The site on this target, a STAS domain-containing protein from Gammaproteobacteria, posed a mixed chemical problem. Its helices displayed leucines and valines, and a loop offered a phenylalanine, but arginines, a glutamate and several polar side chains lay among them. A binder had to cover greasy surface without leaving those polar groups stranded.

Target sequence: MSLLLEREDATLEVVDGNVLTIRGEADFDSAGPLAQAGRHWLADQPENAKVSFDLTGVQIPSSAVLSVLLVWVRSVQRHSLSLQRVALSSALKRLMDITELAPLLPAVETTCVEPMQTPR

Starting design, a helical minibinder of 92 residues: QTIAELIREAAKKPRSELREALRRIARAVRRYLEENFEELSEEEREVIEIALKRAEKFLREPGDEALEHAKHFGFLLIFFIILVEEARREEQ

Here is the predicted structure of the unmutated complex.
Amino acid sequence: MSLLLEREDATLEVVDGNVLTIRGEADFDSAGPLAQAGRHWLADQPENAKVSFDLTGVQIPSSAVLSVLLVWVRSVQRHSLSLQRVALSSALKRLMDITELAPLLPAVETTCVEPMQTPR
Amino acid sequence: QTIAELIREAAKKPRSELREALRRIARAVRRYLEENFEELSEEEREVIEIALKRAEKFLREPGDEALEHAKHFGFLLIFFIILVEEARREEQ
Repeated sequence: MSLLLEREDATLEVVDGNVLTIRGEADFDSAGPLAQAGRHWLADQPENAKVSFDLTGVQIPSSAVLSVLLVWVRSVQRHSLSLQRVALSSALKRLMDITELAPLLPAVETTCVEPMQTPR
Repeated sequence: QTIAELIREAAKKPRSELREALRRIARAVRRYLEENFEELSEEEREVIEIALKRAEKFLREPGDEALEHAKHFGFLLIFFIILVEEARREEQ
């Protein structure tokens, strides 16, 4: 429900008080602002707060959005937060599998939930 | 000169020049890893090492598919480093 960043190409919101949610795309111009806004929000959370990431609204996979995700995982670790779930679009999940980046995520539930989108 | 400039230039390269641009990026990233070993966390180093190893693997392979994978890892590395550097500057 809280809008952290609104750009022409991407938005960042906190849904249900604890789900950091991206819609749109991260590229050269938006990845920095997206990473920073999420990092700042995560840094403000109390120790052991339960948080989740929702990237199902990212329709076009990119290295930039994966880099944002990895930076947020670092912030969770630095601030001793509890990352509960990382939800990915099918396209992002496929990119994660090809790149074998799953070992870099902490032991969390990773789901491919995309109610209105299909893999391509 | 900067890593950000390397990304923007590489993204615009025709395919005939992209492989060499990505090799330059990989060498710059390996130097960055060595020069910043103590400033990087274990998790940050692991991301860089894994992605760099894969980029170097695909740069040795022929074909358009290998080149696309190498491009992906090269851009992931550069974006990740830029974001890590930005976070580090803010913490100071």

Nothing was measured: every structure and every effect on binding was computed. Each variant was built on the best design so far and compared with it. Substituted residues always belong to the binder, and the partners they touched to the target.

## Variant 1: positions 7, 72 and 91

Arginine went in place of Ile7, asparagine in place of His72 and arginine in place of Glu91. Ile7 had touched target Phe28, His72 had met Ser63, Leu95 and Thr99, and Glu91 had formed a salt bridge with Arg78. The predicted binding verdict: worsened. No reliable complex emerged, so repulsion between the new Arg91 and target Arg78 was only one possible cause.

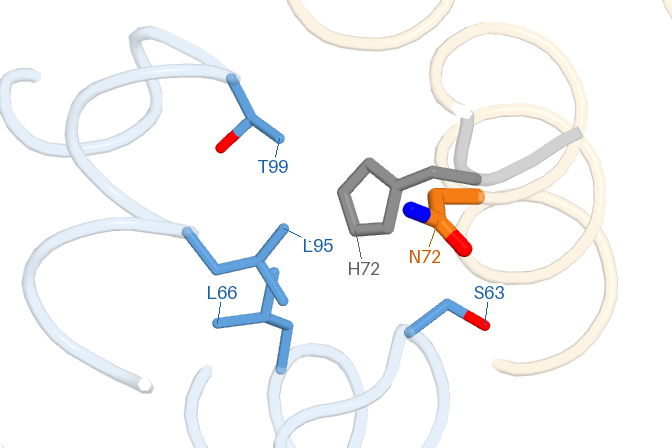
Asparagine (orange) in place of His72 (gray), with target Ser63, Leu66, Leu95 and Thr99 in blue. Throughout, dashed lines are the polar contacts of just the one model drawn; the text goes by what most predictions agree on, which may be fewer bonds.

## Variant 2: positions 54, 76 and 87

This variant had histidine in place of Arg54, arginine in place of Leu76 and tryptophan in place of Ala87. Arg54 had paired with target Glu100, Leu76 had rested against Leu66 and Leu101, and Ala87 against Arg39. Modelled binding probably deteriorated. The binder could not be placed with certainty, though a charge among the target's leucines seemed a likely burden.

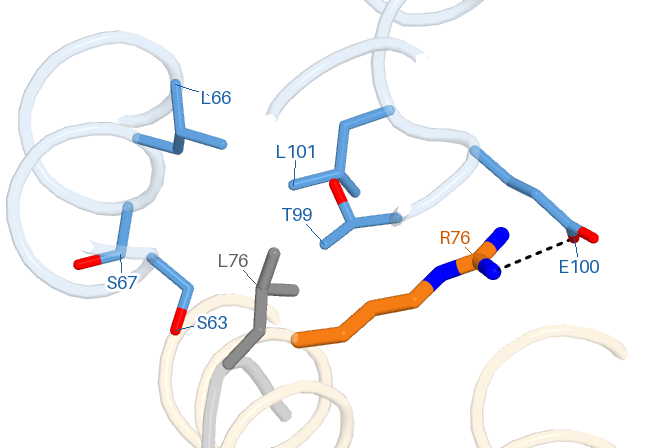
Arginine in place of Leu76, near target Leu66, Ser67 and Leu101.

## Variant 3: positions 7 and 54

Threonine in place of Ile7 and methionine in place of Arg54 altered the partners of target Phe28 and Glu100. Predicted affinity went down. The new contacts were uncertain, but threonine offers less nonpolar surface and methionine cannot form a salt bridge, so either might have contributed.

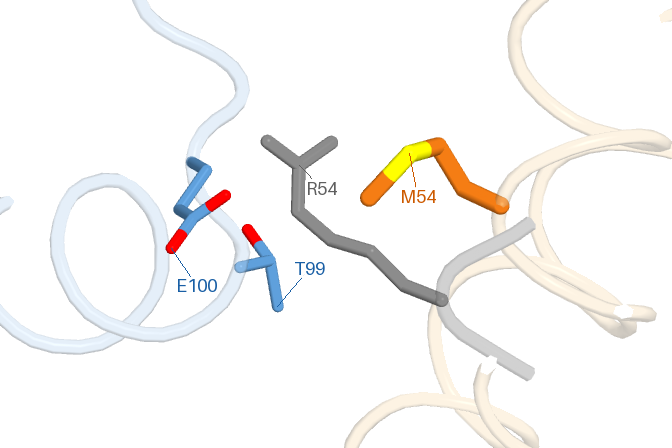
Methionine in place of Arg54, beside target Thr99 and Glu100.

## Variant 4: position 44

Glutamine went in place of Glu44, which had formed a salt bridge with target Arg74. The computed verdict on binding: worsened. No dependable arrangement was found. Since glutamine keeps glutamate's shape without its charge, the ion pair probably mattered.

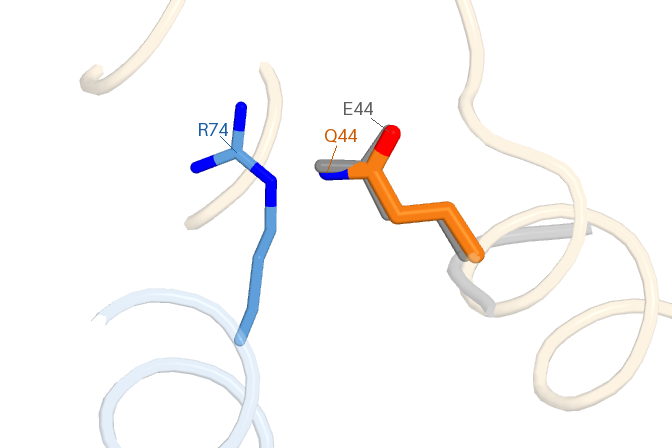
Glutamine in place of Glu44, overlaid on the earlier design's pose beside target Arg74.

## Variant 5: position 47

Aspartate went in place of Val47, a neighbour of target Leu104. Binding probably weakened, according to the model. The geometry remained unresolved, but stripping water from a carboxylate to set it against a leucine would plausibly be costly.

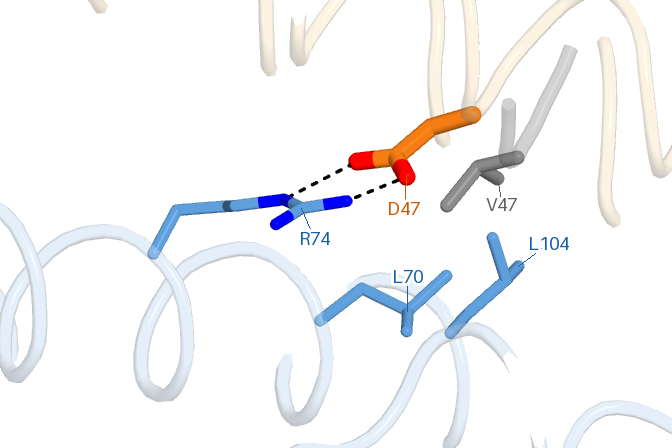
Aspartate in place of Val47, with target Leu70, Arg74 and Leu104.

## Variant 6: position 72

Asparagine in place of His72 now came alone, at the spot facing target Ser63, Leu95 and Thr99. Predicted affinity stayed about the same. Asn72 gave up that packing and made a backbone hydrogen bond with Ser63. This tolerance suggested that variant 1 had suffered from one or both arginines.

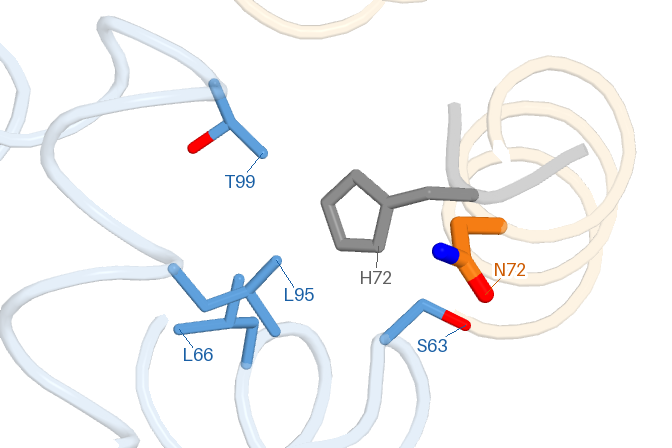
Asparagine in place of His72, near target Ser63, Leu95 and Thr99.

## Variant 7: position 43

Still on the starting design, phenylalanine went in place of Glu43, a third-helix residue that had touched only target Gln77. The predicted binding verdict: greatly improved. The ring reached Leu70, Val73, Arg74, Gln77 and Leu104, probably burying a largely nonpolar patch that glutamate had suited poorly. Elsewhere, binder His69 gained contact with target Ile98. Phe43 was carried forward.

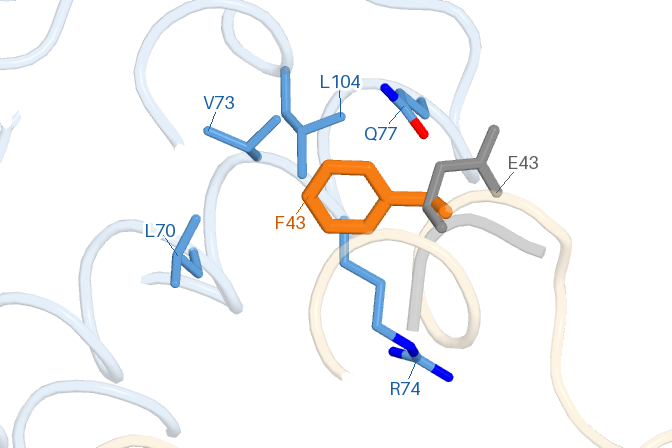
Phenylalanine in place of Glu43, among target Leu70, Val73, Arg74, Gln77 and Leu104.

## Variant 8: positions 72, 79 and 91

The fourth helix received valine in place of both His72 and Phe79, and aspartate in place of Glu91. His72 had touched target Ser63 and Leu95; Phe79 had covered Phe28, Ser63 and Ala64; Glu91 had paired with Arg74 and Arg78. Modelled binding probably persisted unchanged. The valines still reached Leu95 and Phe28, and aspartate kept both salt bridges, which may have sufficed. None was retained.

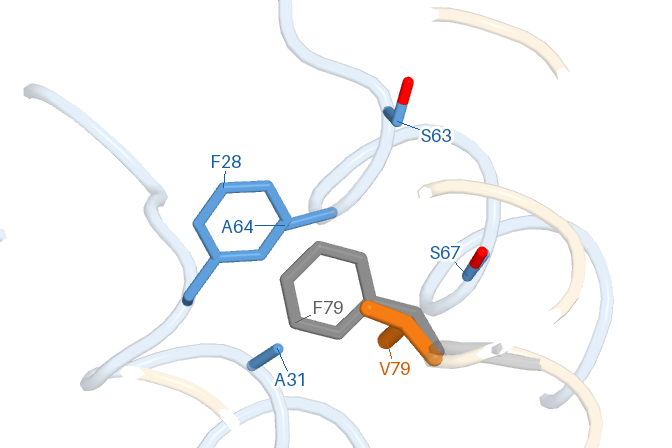
Valine in place of Phe79, with target Phe28, Ser63, Ala64 and Ser67.

## Variant 9: positions 7 and 54

Phenylalanine went in place of Ile7, beside target Phe28, and lysine in place of Arg54, the partner of Glu100. Predicted affinity went up. Both residues kept the same partners, and the salt bridge survived. Two aromatic rings may have fitted together better, but the contacts did not show which substitution helped. Both were kept.

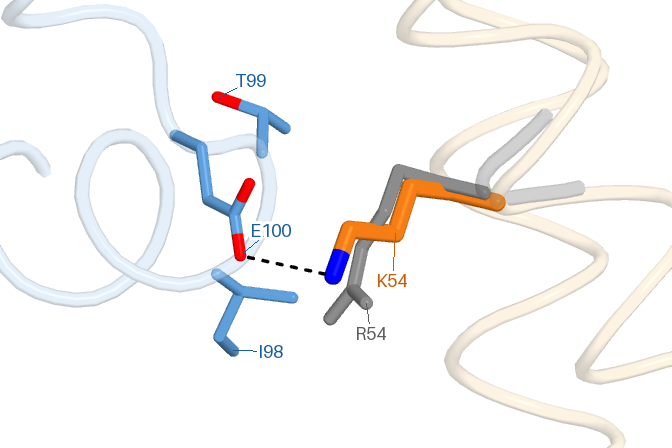
Lysine in place of Arg54, near target Ile98, Thr99 and Glu100.

## Variant 10: positions 43 and 76

Tryptophan went in place of Phe43, on the patch around target Leu70, and lysine in place of Leu76, which had touched Ser63, Leu66 and Ser67. The computed binding verdict: much worsened. Trp43 kept all of phenylalanine's partners and added a hydrogen bond to the Leu104 backbone. Lys76 left Leu66 and Ser67, lying against Ser63 and Thr99, while binder His72 lost target Leu95. Lysine seemed the likelier cause, although it was not tested alone.

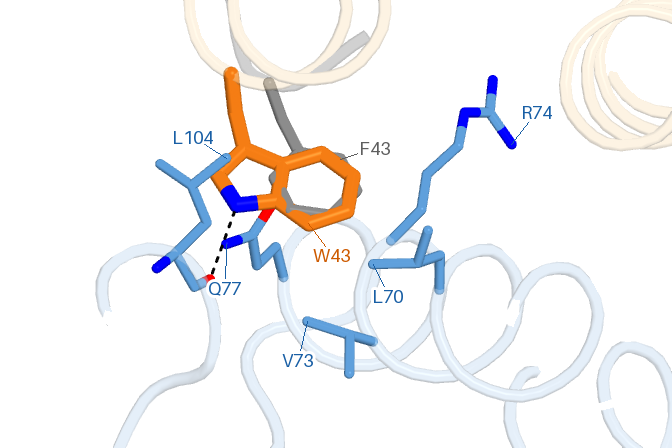
Tryptophan in place of Phe43, among target Leu70, Val73, Arg74, Gln77 and Leu104.

## Variant 11: positions 7, 49 and 79

This variant had leucine in place of Phe7, lysine in place of Glu49 and glutamine in place of Phe79. Both rings had touched target Phe28, whereas Glu49 had no consistent partner. In the model, binding probably held level. Leu7 stayed on Phe28, Gln79 shifted to Ala31 and Ser67, and Lys49 remained unengaged. Position 79 apparently did not require a ring. The variant was set aside.

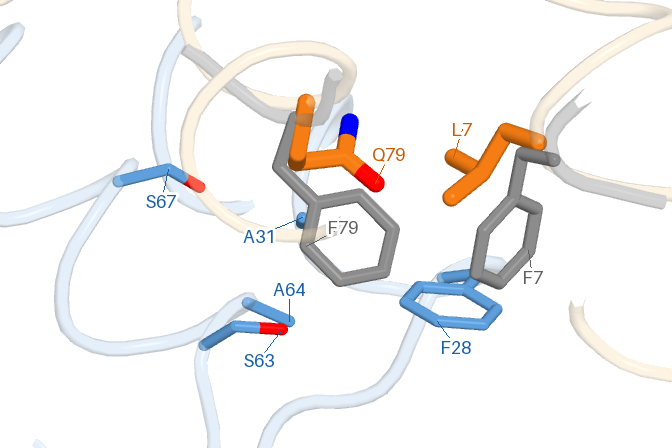
Glutamine in place of Phe79 and leucine in place of Phe7, with target Phe28, Ala31 and Ser67.

## Variant 12: position 46

Glutamine went in place of Glu46, which had leaned on target Leu104. Predicted affinity stayed about the same. The contact persisted, presumably because it used the carbon chain that both residues share. The best design so far was unchanged.

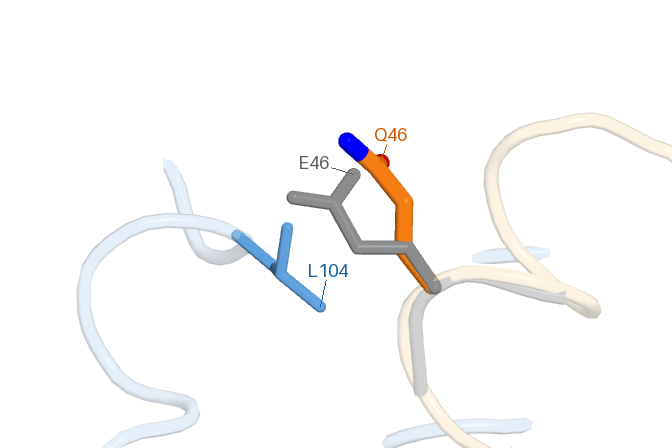
Glutamine in place of Glu46, beside target Leu104.

## Variant 13: positions 47 and 54

Threonine went in place of Val47, which had touched target Leu70 and Leu104, and tyrosine in place of Lys54, which had paired with Glu100. Computed binding probably deteriorated. Thr47 lost Leu70, and Tyr54 exchanged the salt bridge for a hydrogen bond. Either added polarity at 47 or lost charge at 54 could have been responsible, echoing variants 5 and 3.

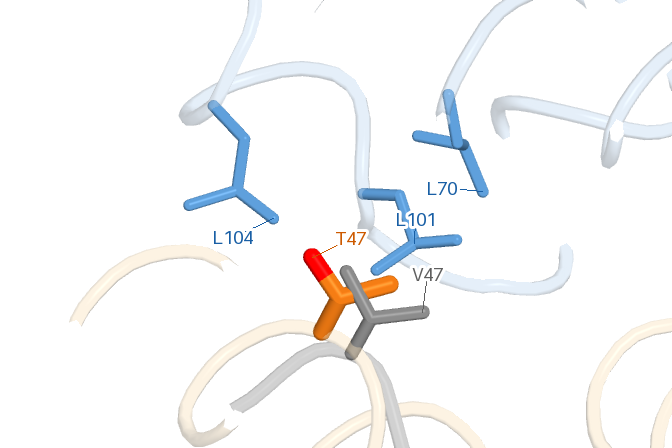
Threonine in place of Val47, with target Leu70, Leu101 and Leu104.

## Variant 14: positions 43 and 80

Arginine went in place of Phe43 and tyrosine in place of Phe80. The first ring had covered the patch around target Val73, and the second had touched Leu70 and Val71. Predicted affinity went down. Tyr80 kept that packing, though not a backbone hydrogen bond with Ser67. Arg43 hydrogen-bonded to Gln77 and the Leu104 backbone but left Leu70, Val73 and Arg74. Its polar bonds probably could not repay the lost burial, though tyrosine might have shared the blame.

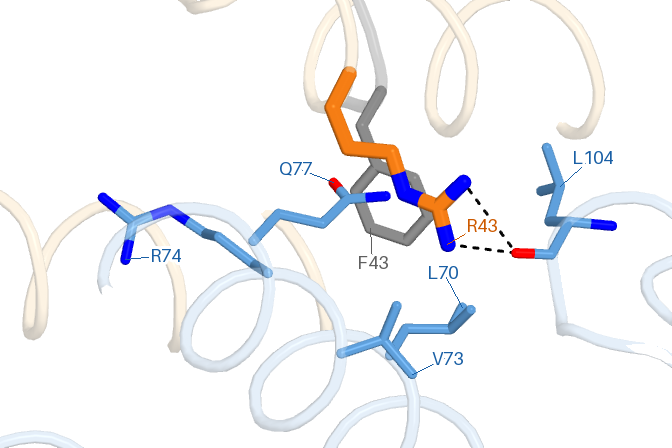
Arginine in place of Phe43, with target Leu70, Val73, Gln77 and Leu104.

## Variant 15: position 79

Tyrosine went in place of Phe79, which had lain against target Phe28, Ser63 and Ala64. The predicted binding verdict: steady. Tyr79 kept Phe28 and Ala64, in line with the apparent tolerance of this position. It was not adopted.

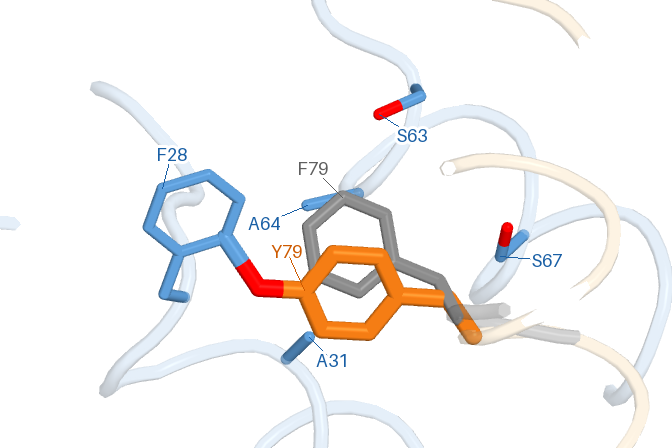
Tyrosine in place of Phe79, near target Phe28, Ser63 and Ala64.

## Variant 16: positions 11, 46 and 73

Glutamine went in place of both Ala11 and Glu46, and threonine in place of Phe73. Ala11 by then had no consistent partner, Glu46 had touched target Leu104, and Phe73 had met Ile98 and Thr99. Modelled binding probably improved. Gln11 reached Phe28, Gln46 stayed on Leu104, and Thr73 only grazed its neighbours. Binder Val47, Ile50 and Lys54 gained target Leu101, Glu100 and Thr99, respectively, while some contacts with Ser63 and Ser67 disappeared. The binder may have settled differently, but no single substitution could be credited. All three were carried forward.

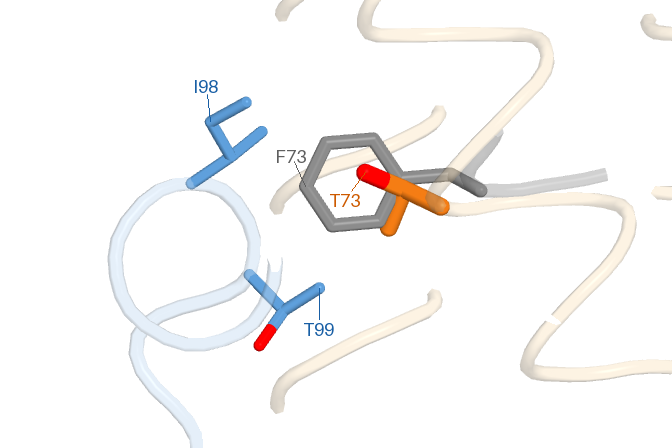
Threonine in place of Phe73, beside target Ile98 and Thr99.

## Variant 17: positions 84 and 91

Glutamine went in place of Val84, which had brushed target Val71 and Arg74, and tryptophan in place of Glu91, which had paired with Arg74 and Arg78. Predicted affinity stayed about the same. Each new residue packed against those same neighbours, and binder Ser41 hydrogen-bonded to Arg74. These gains may have offset the salt bridges lost at binder positions 91 and 44. Neither substitution was kept.

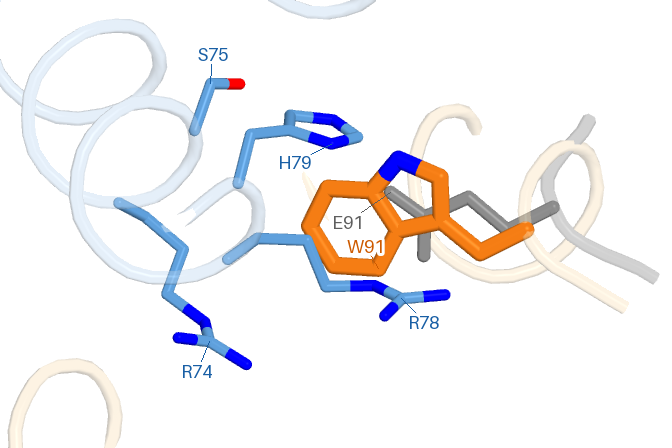
Tryptophan in place of Glu91, near target Arg74 and Arg78.

## Variant 18: positions 7 and 58

Leucine went in place of both Phe7 and Phe58, which had touched target Phe28 and Ile98, respectively. Computed binding probably persisted unchanged. Leu7 still met Phe28, while Leu58 lost Ile98, a contact that thus appeared dispensable. Both phenylalanines remained in the best design so far.

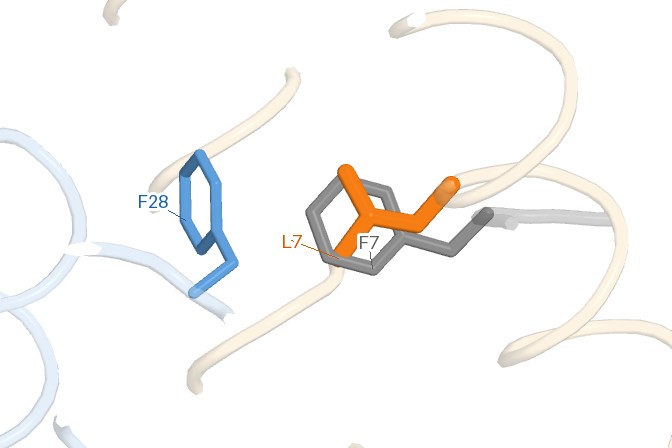
Leucine in place of Phe7, beside target Phe28.

## Variant 19: position 54

Arginine went in place of Lys54, which had touched target Thr99 and paired with Glu100. The predicted binding verdict: steady. Arginine kept both contacts and added a hydrogen bond to the Ile98 backbone. Positive charge seemed to matter more than which residue supplied it, and lysine stayed.

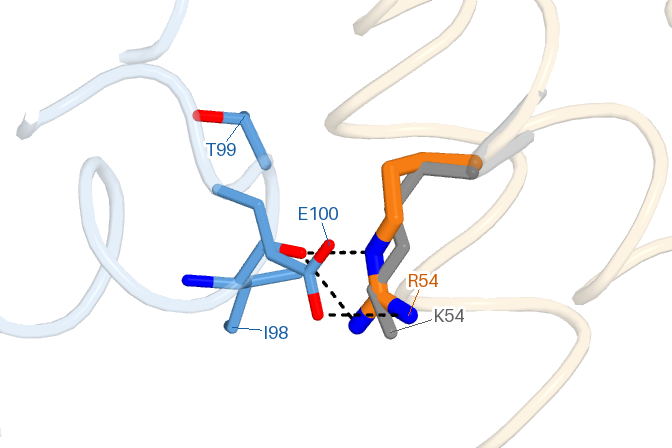
Arginine in place of Lys54, with target Ile98, Thr99 and Glu100.

## What the predictions favored

The best design overall was variant 16, predicted to bind far better than the start. It carried phenylalanine in place of Ile7 and Glu43, glutamine in place of Ala11 and Glu46, lysine in place of Arg54 and threonine in place of Phe73.

Final sequence: QTIAELFREAQKKPRSELREALRRIARAVRRYLEENFEELSEFERQVIEIALKKAEKFLREPGDEALEHAKHTGFLLIFFIILVEEARREEQ

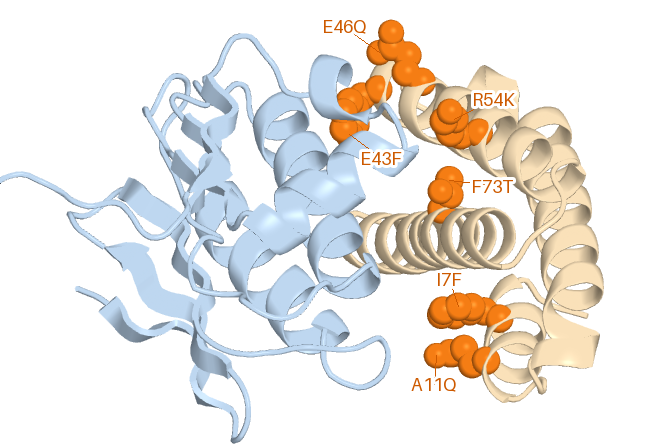
The final complex, with the target pale blue, the binder pale orange and side chains that differ from the start as orange spheres.

Above all, the predictions favored nonpolar cover for the target's leucine-rich face. The clearest case was phenylalanine at binder position 43, over target Leu70, Val73 and Leu104. Binder Val47 and Leu76 extended that cover, along with Phe80 and Leu83, whose individual contributions were not tested. Target Phe28 was suited by phenylalanine or leucine at binder position 7.

Around this core, the predictions favored complementary charges: lysine or arginine at binder position 54 for target Glu100, and glutamate at 44 for target Arg74. Binder positions 46, 72 and 79 were more forgiving, and 91 accepted aspartate or tryptophan alongside other substitutions.

The predictions argued against charged residues at binder positions 43, 47 and probably 76, against trading nonpolar burial for hydrogen bonds, and against giving up a salt bridge without new contacts to compensate.